# Recognizing a helix and its neighboring strands on phosphoribosyl-AMP cyclohydrolase

The site on phosphoribosyl-AMP cyclohydrolase posed a problem of mixed chemistry. A helix rich in charged side chains ended in a short loop, beside strands where polar and aliphatic residues lay together. A binder covering such a surface had to compensate for the water it displaced from each kind of group. Here the binder was an antibody Fv, and each candidate in a script-generated series was ranked against the template, the best design up to that point. All structures and binding outcomes described here were computed, and none was measured.

Target sequence: MSPIPDLTYNADGLIPCIVQDVDTREVLMMAWMNAESLRLTLERGETVFWSRSRQELWHKGATSGNTQTLVNLRYDCDADTVLALVHPAGPACHTGERTCFYRSFDQGVSPAEIG

Starting Fv: VH: QVQLQESGPGLVKPSETLSLTCTVSGFSVSDYSLHWVRQAPGKGLEWLGVINGSGYSHYNTPFTSRLTISVDTSKNQFSLKLSSVTAADTAVYYCARATLLTFAHWGQGTLVTVSS VL: EIVLTQSPDFQSVTPKEKVTITCRASQSVEYGLHWYQQKPDQSPKLLIKHTSESASGIPSRFSGSGSGTDFTLTINSLEAEDAATYYCQQTSLLTATFGQGTKLEIK

A model of the two together, with the target as the first chain:
């Protein structure tokens, strides 16, 4: 029996991972995982993704220190999306924002203005 | 080959701080979740806490005010400090590495006696 | 907090017999239940991981089963070297819990 459930990966062997701050409940970012990066996420206790552009494993925060400690992992009803509940050590976005979703269809309203 | 070894004083006076180090080899402390477990004489195993690769730690509830777990990546070590000890803290202390959430690798354990 | 309750606390057993040890969790466990063997003056040894998977090098007479909150370690045809204390364990991503232990002695 594996600690990793039977997940539905796409044709490239990838599954999307939504990252949420466990305390504030804010969605921080989304990135892709493959089977190896998900295994490493469980092993290290912090998020490891697959970079599609670099074709390599991406340990979030390895250089910047903005790591994401894993508190819980969940998956959706179709088993084709993973939700990682985390304690972030810092901003999720390279721009310095807490969340990568800081721009609004409604003329760029920032997360700070919303709450 | 994966190895863990506890070290530290075997005798600690009441009200003082118990301090232990786990020296590891065959892996990097930054790559795994690392745990402390203790066992009082004649008693069962008691989980104390964990530290992950980024230095985030989490403690068993009764110990949150007294326990500190830390990691030293440059020395490939992680450590435990338990403050304000009493005779109830007399135990064999183990360090362990998690592998996919199971403790397949343990240190040999070190007895710490809390006595006047 | 998950509490694990083992039964029995102690059992005196005869070689060659089948032994069953149970572990009941106070709530469902997410990553299955693990079993450890500990002999006097030794570190615990992982026997069964994730409910039913044998750890490396473990004799086939040891098996695990269960689901939800009720779990079992079975020793099929006990050997004298199996005299030890057995612990169940659950783990989450940030915590772990052990049962109180079951001591097996040889008659």
């Amino acid at each position: 029996m594996s600690p990793i459930p039977d997940l539905t990966y796409n044709a490239d062997g990838l599954i999307p991972c939504i990252v949420q701050d466990v305390d504030t409940r804010e969605v921080l970012m989304m990135a892709w995982m493959n089977a190896e990066s998900l295994r490493l996420t469980l092993e290290r206790g912090e998020t490891v993704f697959w970079s599609r552009s670099r074709q390599e494993l991406w340990h979030k925060g390895a250089t910047s220190g903005n790591t994401q400690t894993l508190v819980n992992l969940r998956y959706d009803c179709d088993a084709d999306t993973v939700l990682a509940l985390v304690h972030p050590a810092g901003p999720a976005c390279h721009t310095g924002e807490r969340t990568c979703f800081y721009r609004s269809f409604d003329q760029g309203v920032s997360p700070a203005e919303i709450g | 080959q994966v190895q863990l070894q506890e070290s530290g004083p075997g005798l600690v006076k009441p009200s003082e701080t118990l301090s232990l180090t786990c020296t590891v080899s065959g892996f990097s402390v930054s790559d795994y979740s690392l745990h402390w477990v203790r066992q009082a004489p004649g008693k069962g195993l008691e989980w104390l806490g964990v530290i992950n690769g980024s230095g985030y730690s989490h403690y068993n509830t009764p110990f949150t005010s007294r326990l500190t777990i830390s990691v030293d990546t440059s020395k490939n070590q992680f450590s435990l400090k338990l403050s304000s000890v009493t005779a109830a803290d007399t135990a064999v202390y183990y360090c362990a590495r998690a592998t996919l959430l199971t403790f397949a690798h343990w240190g040999q354990g070190t007895l710490v006696t809390v006595s006047s | 907090e998950i509490v694990l309750t083992q039964s029995p606390d102690f059992q005196s057993v005869t070689p060659k017999e089948k032994v069953t040890i149970t572990c009941r969790a106070s709530q469902s466990v997410e990553y299955g239940l693990h079993w450890y063997q500990q002999k006097p003056d030794q570190s615990p040894k992982l026997l069964i991981k994730h409910t039913s998977e044998s750890a490396s090098g473990i004799p086939s007479r040891f098996s695990g089963s269960g689901s939800g909150t009720d779990f079992t370690l079975t020793i099929n045809s006990l050997e004298a070297e199996d005299a030890a204390t057995y612990y169940c364990q659950q783990t989450s991503l940030l915590t772990a819990t052990f049962g109180q232990g079951t001591k097996l002695e040889i008659k």

Numbering runs sequentially along each chain and follows no antibody scheme. Binder residues are marked heavy or light, and all others belong to the target.

## The helix end and the strand surface

Heavy p.Leu100Lys changed a CDR-H3 leucine that lay against Glu43 of the target helix, with a backbone hydrogen bond between them. With this mutation, predicted binding came out far weaker than for the template. No reliable pose emerged, so the cause was uncertain, but a charged amine was probably a poor substitute for a nonpolar packing surface, even near a glutamate.

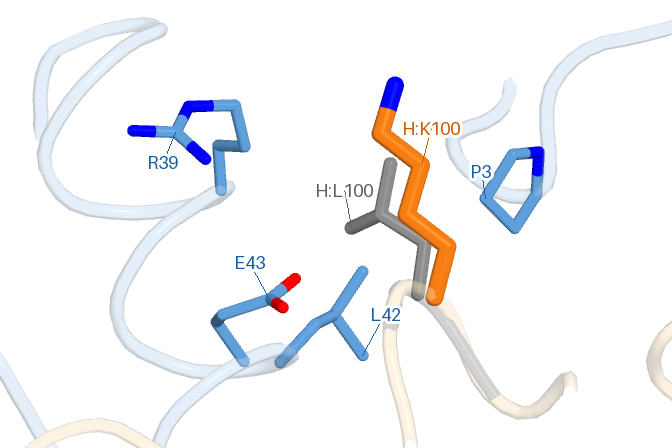
Heavy p.Leu100Lys is overlaid on the template's pose, with the old side chain gray, the new one orange, and target Pro3, Arg39, Leu42 and Glu43 blue. Here and below, any dashes link polar atoms that lie close in one sampled model; some don't hold up in repeat predictions, and the text doesn't count them.

In CDR-H2, heavy p.Ser54Asp replaced a serine that touched target Thr67 and shared a backbone hydrogen bond with Glu46. Introducing it brought a steep decline in predicted binding. The candidate could not be placed with confidence, although repulsion between the new carboxylate and Glu46 was a plausible cause.

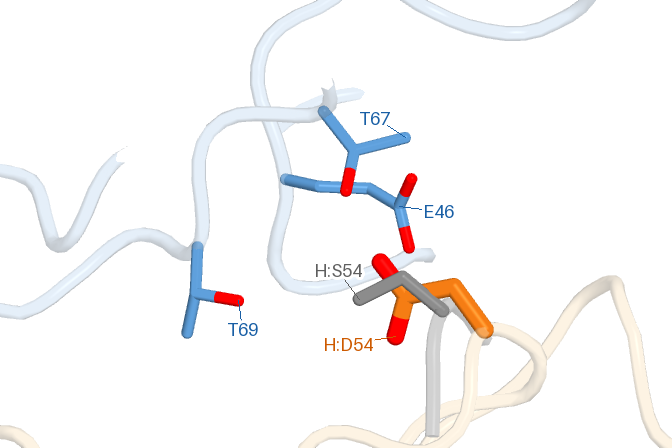
Heavy p.Ser54Asp is overlaid on the template's pose near target Glu46, Thr67 and Thr69.

Light p.Leu93Ile altered a CDR-L3 residue resting on target Leu70, Val71 and Asn72. The computed verdict was favorable, and this candidate became the template. Isoleucine kept Leu70 and Val71 but let go of Asn72. Branching closer to the backbone may have fitted the same nonpolar volume more neatly against the strand.

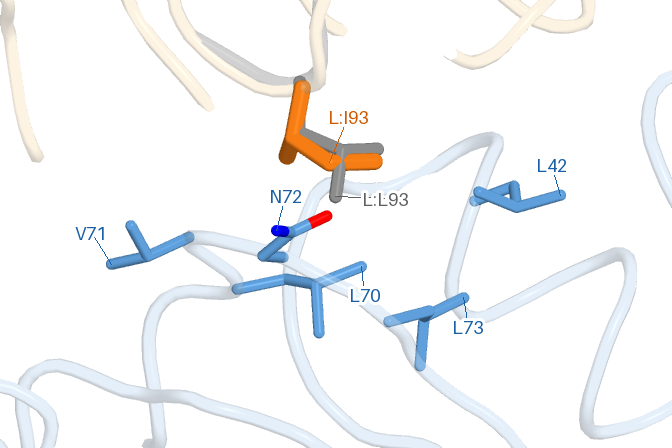
Light p.Leu93Ile is shown with target Leu42, Leu70, Val71 and Asn72.

Heavy p.Ala98Leu enlarged a CDR-H3 residue that only grazed target Glu43. The candidate's modelled affinity seemed about the same as the template's, and alanine stayed. Leucine likewise made little contact, suggesting that the added bulk went unused. Elsewhere, light Tyr31 gained hydrogen bonds to target Asn72 and the Leu73 backbone, and light His50 met target Ser2, without evident benefit.

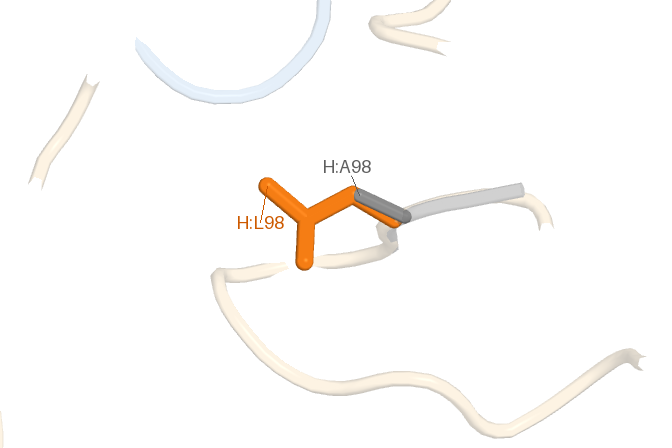
Heavy p.Ala98Leu is shown with no target residue near enough to draw.

## CDR-H2 and the light-chain loops

Heavy p.Asn52Ser shortened a CDR-H2 side chain that, in this template, lightly brushed target Arg44, Gly45 and Thr69. The prediction was a loss. Serine formed a hydrogen bond to Glu46, and light Ile93 reached target Asn72, so the contacts did not explain the decline. Asparagine's longer reach may have mattered, since it had bonded to Thr69 in the starting complex.

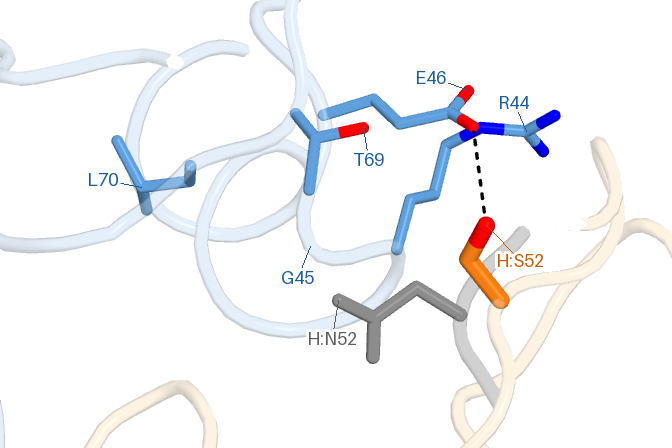
Heavy p.Asn52Ser is shown with target Arg44, Gly45, Glu46 and Thr69.

Light p.Tyr31Leu removed a CDR-L1 ring that leaned on target Pro3. The mutation was predicted to make the Fv a less potent binder than the template. Leucine scarcely reached the proline, although heavy Asn52, light His50 and light Ile93 gained contacts with target Gly45, Ser2 and Leu42, respectively. Aromatic faces often associate well with proline rings, and the scattered additions apparently did not replace that pairing.

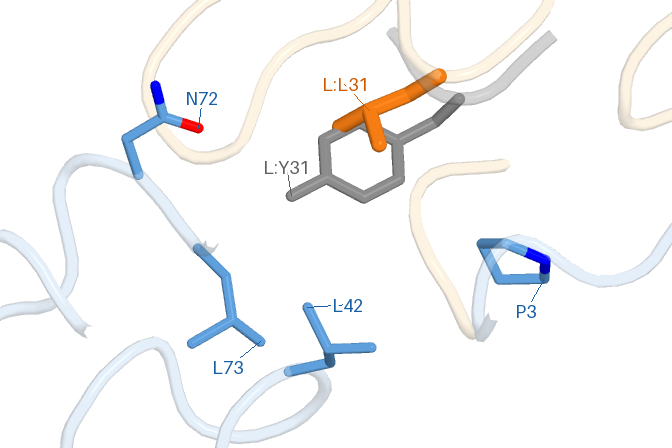
Light p.Tyr31Leu is shown with target Pro3, Leu42, Asn72 and Leu73.

Light p.Leu94His put an imidazole where a CDR-L3 leucine had covered target Val71. With histidine, computed binding came out much weaker than for the template. The pose was too uncertain to assign contacts, but a flat, polar ring probably matched the valine less well than an aliphatic chain did.

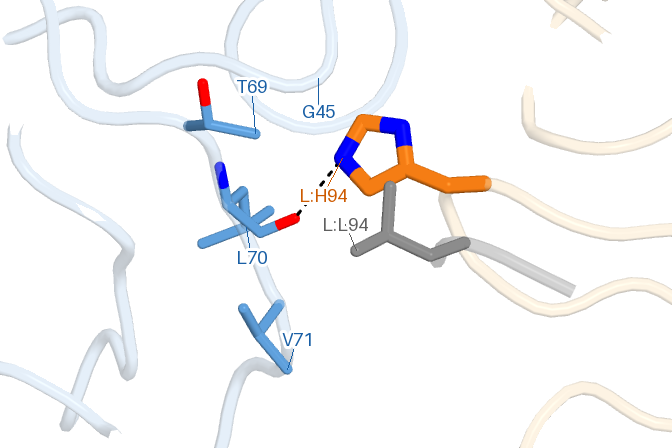
Light p.Leu94His is shown with target Gly45, Thr69, Leu70 and Val71.

Next door, light p.Ile93Val trimmed one carbon from the side chain lying on target Leu70 and Val71. Introducing it produced a sharp fall in predicted binding, and no dependable pose was found. Valine shared isoleucine's branching but lacked the reach of either isoleucine or leucine, which suggested a minimum size for this position.

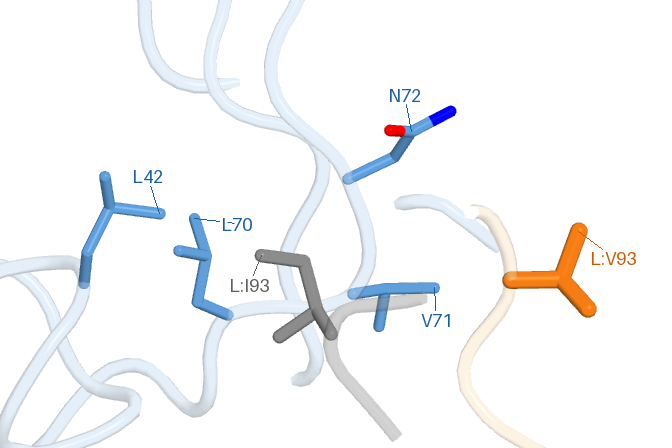
Light p.Ile93Val is overlaid on the template's pose near target Leu42, Leu70, Val71 and Asn72.

## CDR-H1 and CDR-H3 around the helix

Heavy p.Asp31Asn neutralized the CDR-H1 residue that formed a salt bridge with target Arg44. The modelled verdict was neutral, and the template was kept. Asparagine made a hydrogen bond to the same arginine, which may have served about as well as the ion pair.

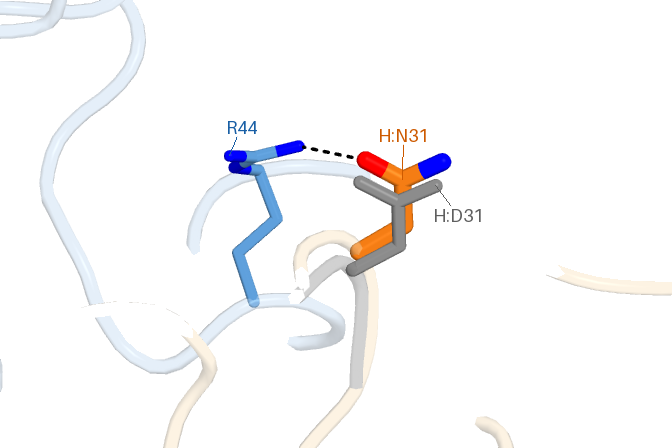
Heavy p.Asp31Asn is shown beside target Arg44.

Heavy p.Thr102Ala shortened a CDR-H3 residue that had no persistent contact with the target. Predicted affinity appeared higher than the template's, and the mutation was carried forward. Alanine also stayed clear of the target, while light Tyr31 gained hydrogen bonds to target Asn72 and the Leu73 backbone. An indirect effect on loop packing was possible, but the same bonds had accompanied heavy p.Ala98Leu without a gain, so they were an incomplete explanation.

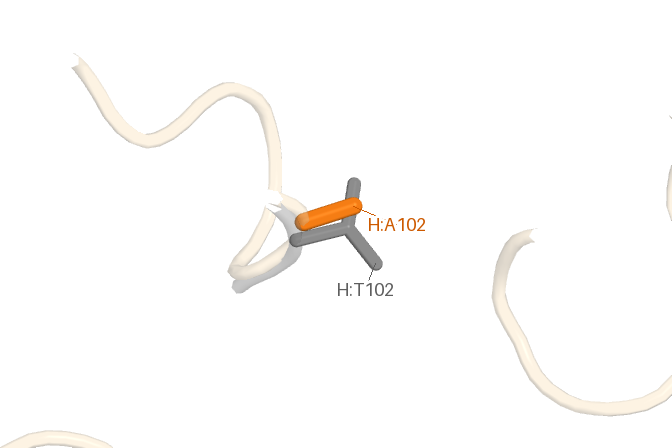
Heavy p.Thr102Ala is shown with no target residue within drawing range.

Heavy p.Ser33Leu changed a CDR-H1 residue whose main chain was hydrogen-bonded to that of target Glu43. The prediction was a large gain, making this candidate the new template. Leucine preserved the bond and settled against Arg44 and Gly45, probably filling space at the helix end. Heavy Ser54 also gained a hydrogen bond to target Thr67, heavy Leu100 reached target Pro3, and light Glu53 met target Met1, consistent with a closer fit overall.

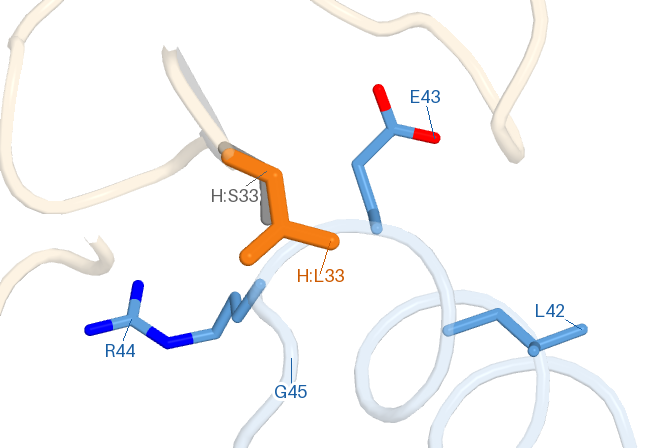
Heavy p.Ser33Leu is shown with target Leu42, Glu43, Arg44 and Gly45.

## The salt bridges

Light p.Glu30Ile removed a CDR-L1 carboxylate that paired with target Arg74 and hydrogen-bonded to Asn72. The mutation was predicted to leave the Fv about as potent a binder as the template, and it was not adopted. Isoleucine found no lasting partner. Light Tyr31 and light Ile93 gained packing against target Asn72, the latter also against Leu42, while the recently acquired contacts with Pro3 and Met1 lapsed. These changes may have cancelled out, or the salt bridge may have contributed little.

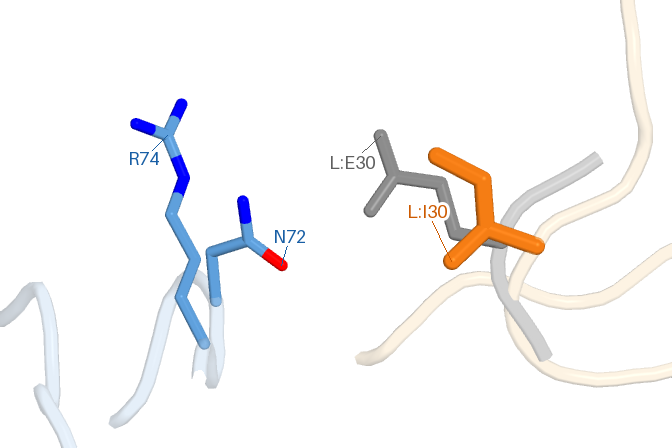
Light p.Glu30Ile is shown with target Asn72 and Arg74.

Heavy p.Asp31Ala reduced the salt-bridge partner of target Arg44 to a methyl group. With alanine, modelled binding came out about equal to the template's, and aspartate stayed. Only glancing contacts with Glu43 and Arg44 remained. Together with the asparagine candidate, this implied that neither the charge nor the hydrogen bond was worth much here, as often happens where water competes for both partners.

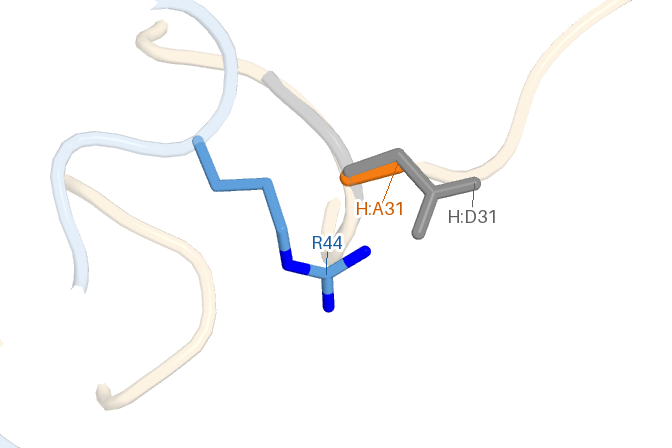
Heavy p.Asp31Ala is shown beside target Arg44.

## The surface spanning helix and strand

Light p.Ile93Phe placed an aromatic ring where isoleucine had contacted target Leu70 and Val71. Introducing it gave no appreciable shift in predicted binding, so isoleucine was retained. The ring left Val71 and spread across Leu42, Gly45, Leu70, Asn72 and Leu73. Light Ser52 bonded to the backbone of target Met1 as light Glu53 lost touch with that residue. The position apparently needed more nonpolar bulk than valine offered, but gained nothing from going beyond isoleucine.

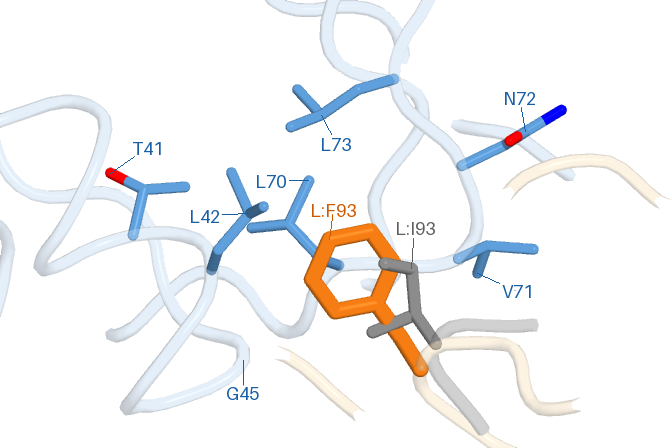
Light p.Ile93Phe is shown with target Leu42, Gly45 and Leu70 through Leu73.

Heavy p.Leu33Tyr enlarged the residue that sat against target Arg44 and Gly45 and shared a main-chain bond with Glu43. The computed verdict was strongly unfavorable. Tyrosine kept the packing and bonded to the backbones of Gly45 and Leu70, while heavy Asn52 bonded to target Glu46. However, the Glu43 bond disappeared, as did the contacts of heavy Leu100, light Glu53 and light Leu94 with target Pro3, Met1 and Thr69, respectively. The longer side chain may have wedged the surfaces out of register.

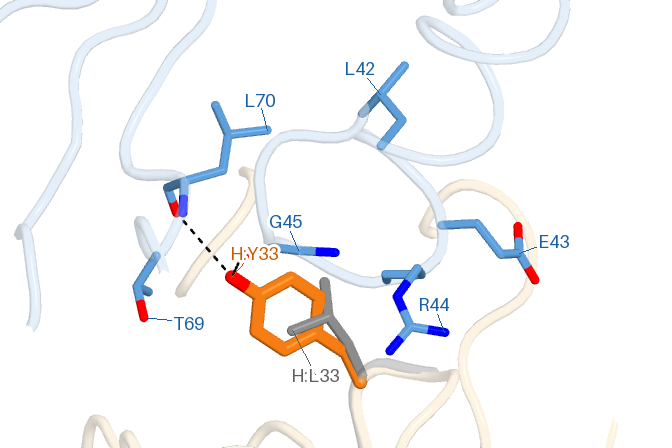
Heavy p.Leu33Tyr is shown with target Glu43, Arg44, Gly45 and Leu70.

Heavy p.Leu100Arg replaced a leucine that by then touched target Pro3, Arg39, Leu42 and Glu43. Expected affinity seemed far lower than the template's. Arginine retained the Pro3 contact and the backbone hydrogen bond to Glu43, but lost the packing along the helix. As with lysine, the likely problem was a cation in a space suited to hydrocarbon, perhaps aggravated by nearby Arg39.

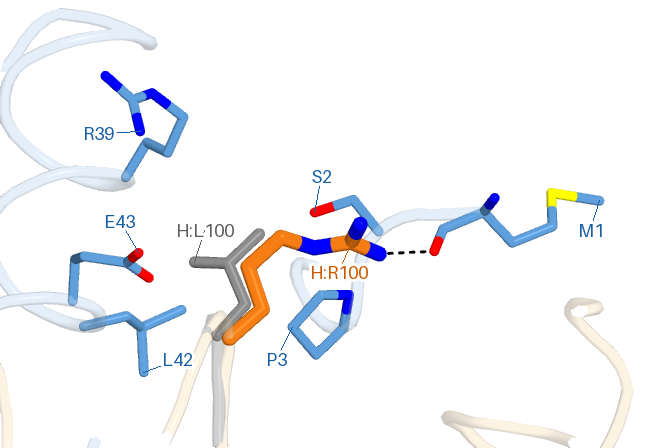
Heavy p.Leu100Arg is shown with target Pro3, Arg39, Leu42 and Glu43.

## CDR-H2 and the loop after the helix

Heavy p.Gly53Arg added a long side chain where glycine had only skimmed target Glu46. The mutation was predicted to leave binding potency about level with the template's, and glycine stayed. Arginine lay against Arg44, Glu46 and His59 and hydrogen-bonded to the histidine, while heavy Asn52 bonded to target Glu46. These additions were probably offset by the like charge of Arg44 and by lost hydrogen bonds, from heavy Ser30 to target Arg44 and from heavy Ser54 to target Glu46 and Thr67.

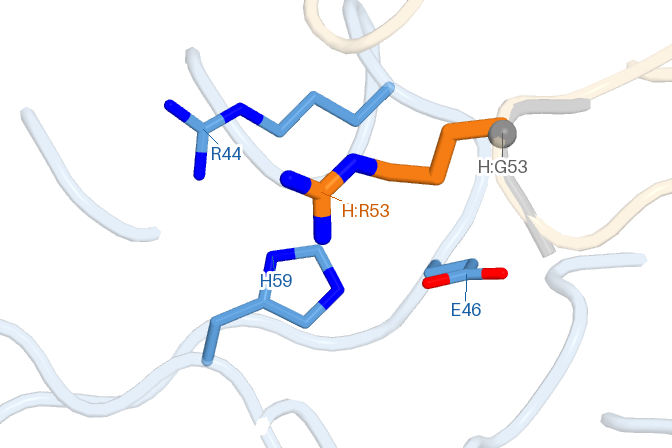
Heavy p.Gly53Arg is shown with target Arg44, Glu46 and His59.

Heavy p.Asn52Arg changed an asparagine that now rested on target Glu46 and hydrogen-bonded to Thr69. The prediction was a large loss. Arginine touched both residues but bonded to the Gly45 backbone instead. Light Ser52 gained a bond to target Met1, and light Ile93 added packing on target Leu42 and Asn72. Meanwhile, heavy Leu33 left target Gly45, heavy Ser54 lost its bond to target Thr67, and light Glu30 lost its salt bridge. Since serine had also fared worse, a polar side chain of intermediate length seemed to fit best.

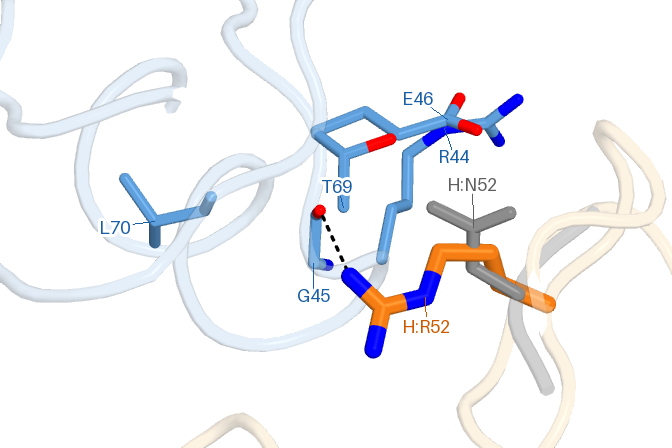
Heavy p.Asn52Arg is shown with target Gly45, Glu46 and Thr69.

## The interface as a whole

The best design combined heavy p.Ser33Leu/p.Thr102Ala with light p.Leu93Ile. It ranked far above the starting Fv in predicted binding, and its interface was modelled with confidence.

Final Fv: VH: QVQLQESGPGLVKPSETLSLTCTVSGFSVSDYLLHWVRQAPGKGLEWLGVINGSGYSHYNTPFTSRLTISVDTSKNQFSLKLSSVTAADTAVYYCARATLLAFAHWGQGTLVTVSS VL: EIVLTQSPDFQSVTPKEKVTITCRASQSVEYGLHWYQQKPDQSPKLLIKHTSESASGIPSRFSGSGSGTDFTLTINSLEAEDAATYYCQQTSILTATFGQGTKLEIK

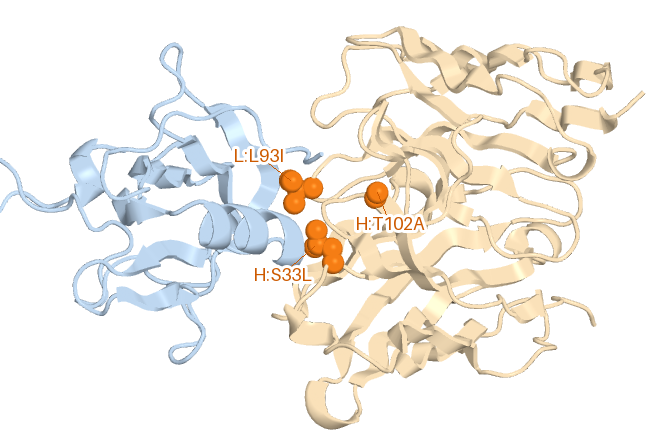
The whole final complex is shown with the target pale blue, the binder pale orange, and the side chains that differ from the start as orange spheres.

The predictions favored an interface carried by nonpolar side chains of well-matched size. On the helix, that meant leucine at heavy 100 and at heavy 33, with their backbone hydrogen bonds to target Glu43 intact. On the strand around target Leu70 and Val71, it meant leucine at light 94 and isoleucine or phenylalanine at light 93. Around this core, the preferred residues were tyrosine at light 31, asparagine at heavy 52 and serine at heavy 54, with alanine at heavy 102 apparently helping indirectly.

The predictions disfavored positive charge at heavy 100, an acid at heavy 54, histidine at light 94, valine at light 93, and oversized side chains at heavy 33 or heavy 52. Either salt bridge could be removed singly at little computed cost, and additional contacts brought no expected advantage when they displaced the packing and hydrogen bonds already in place.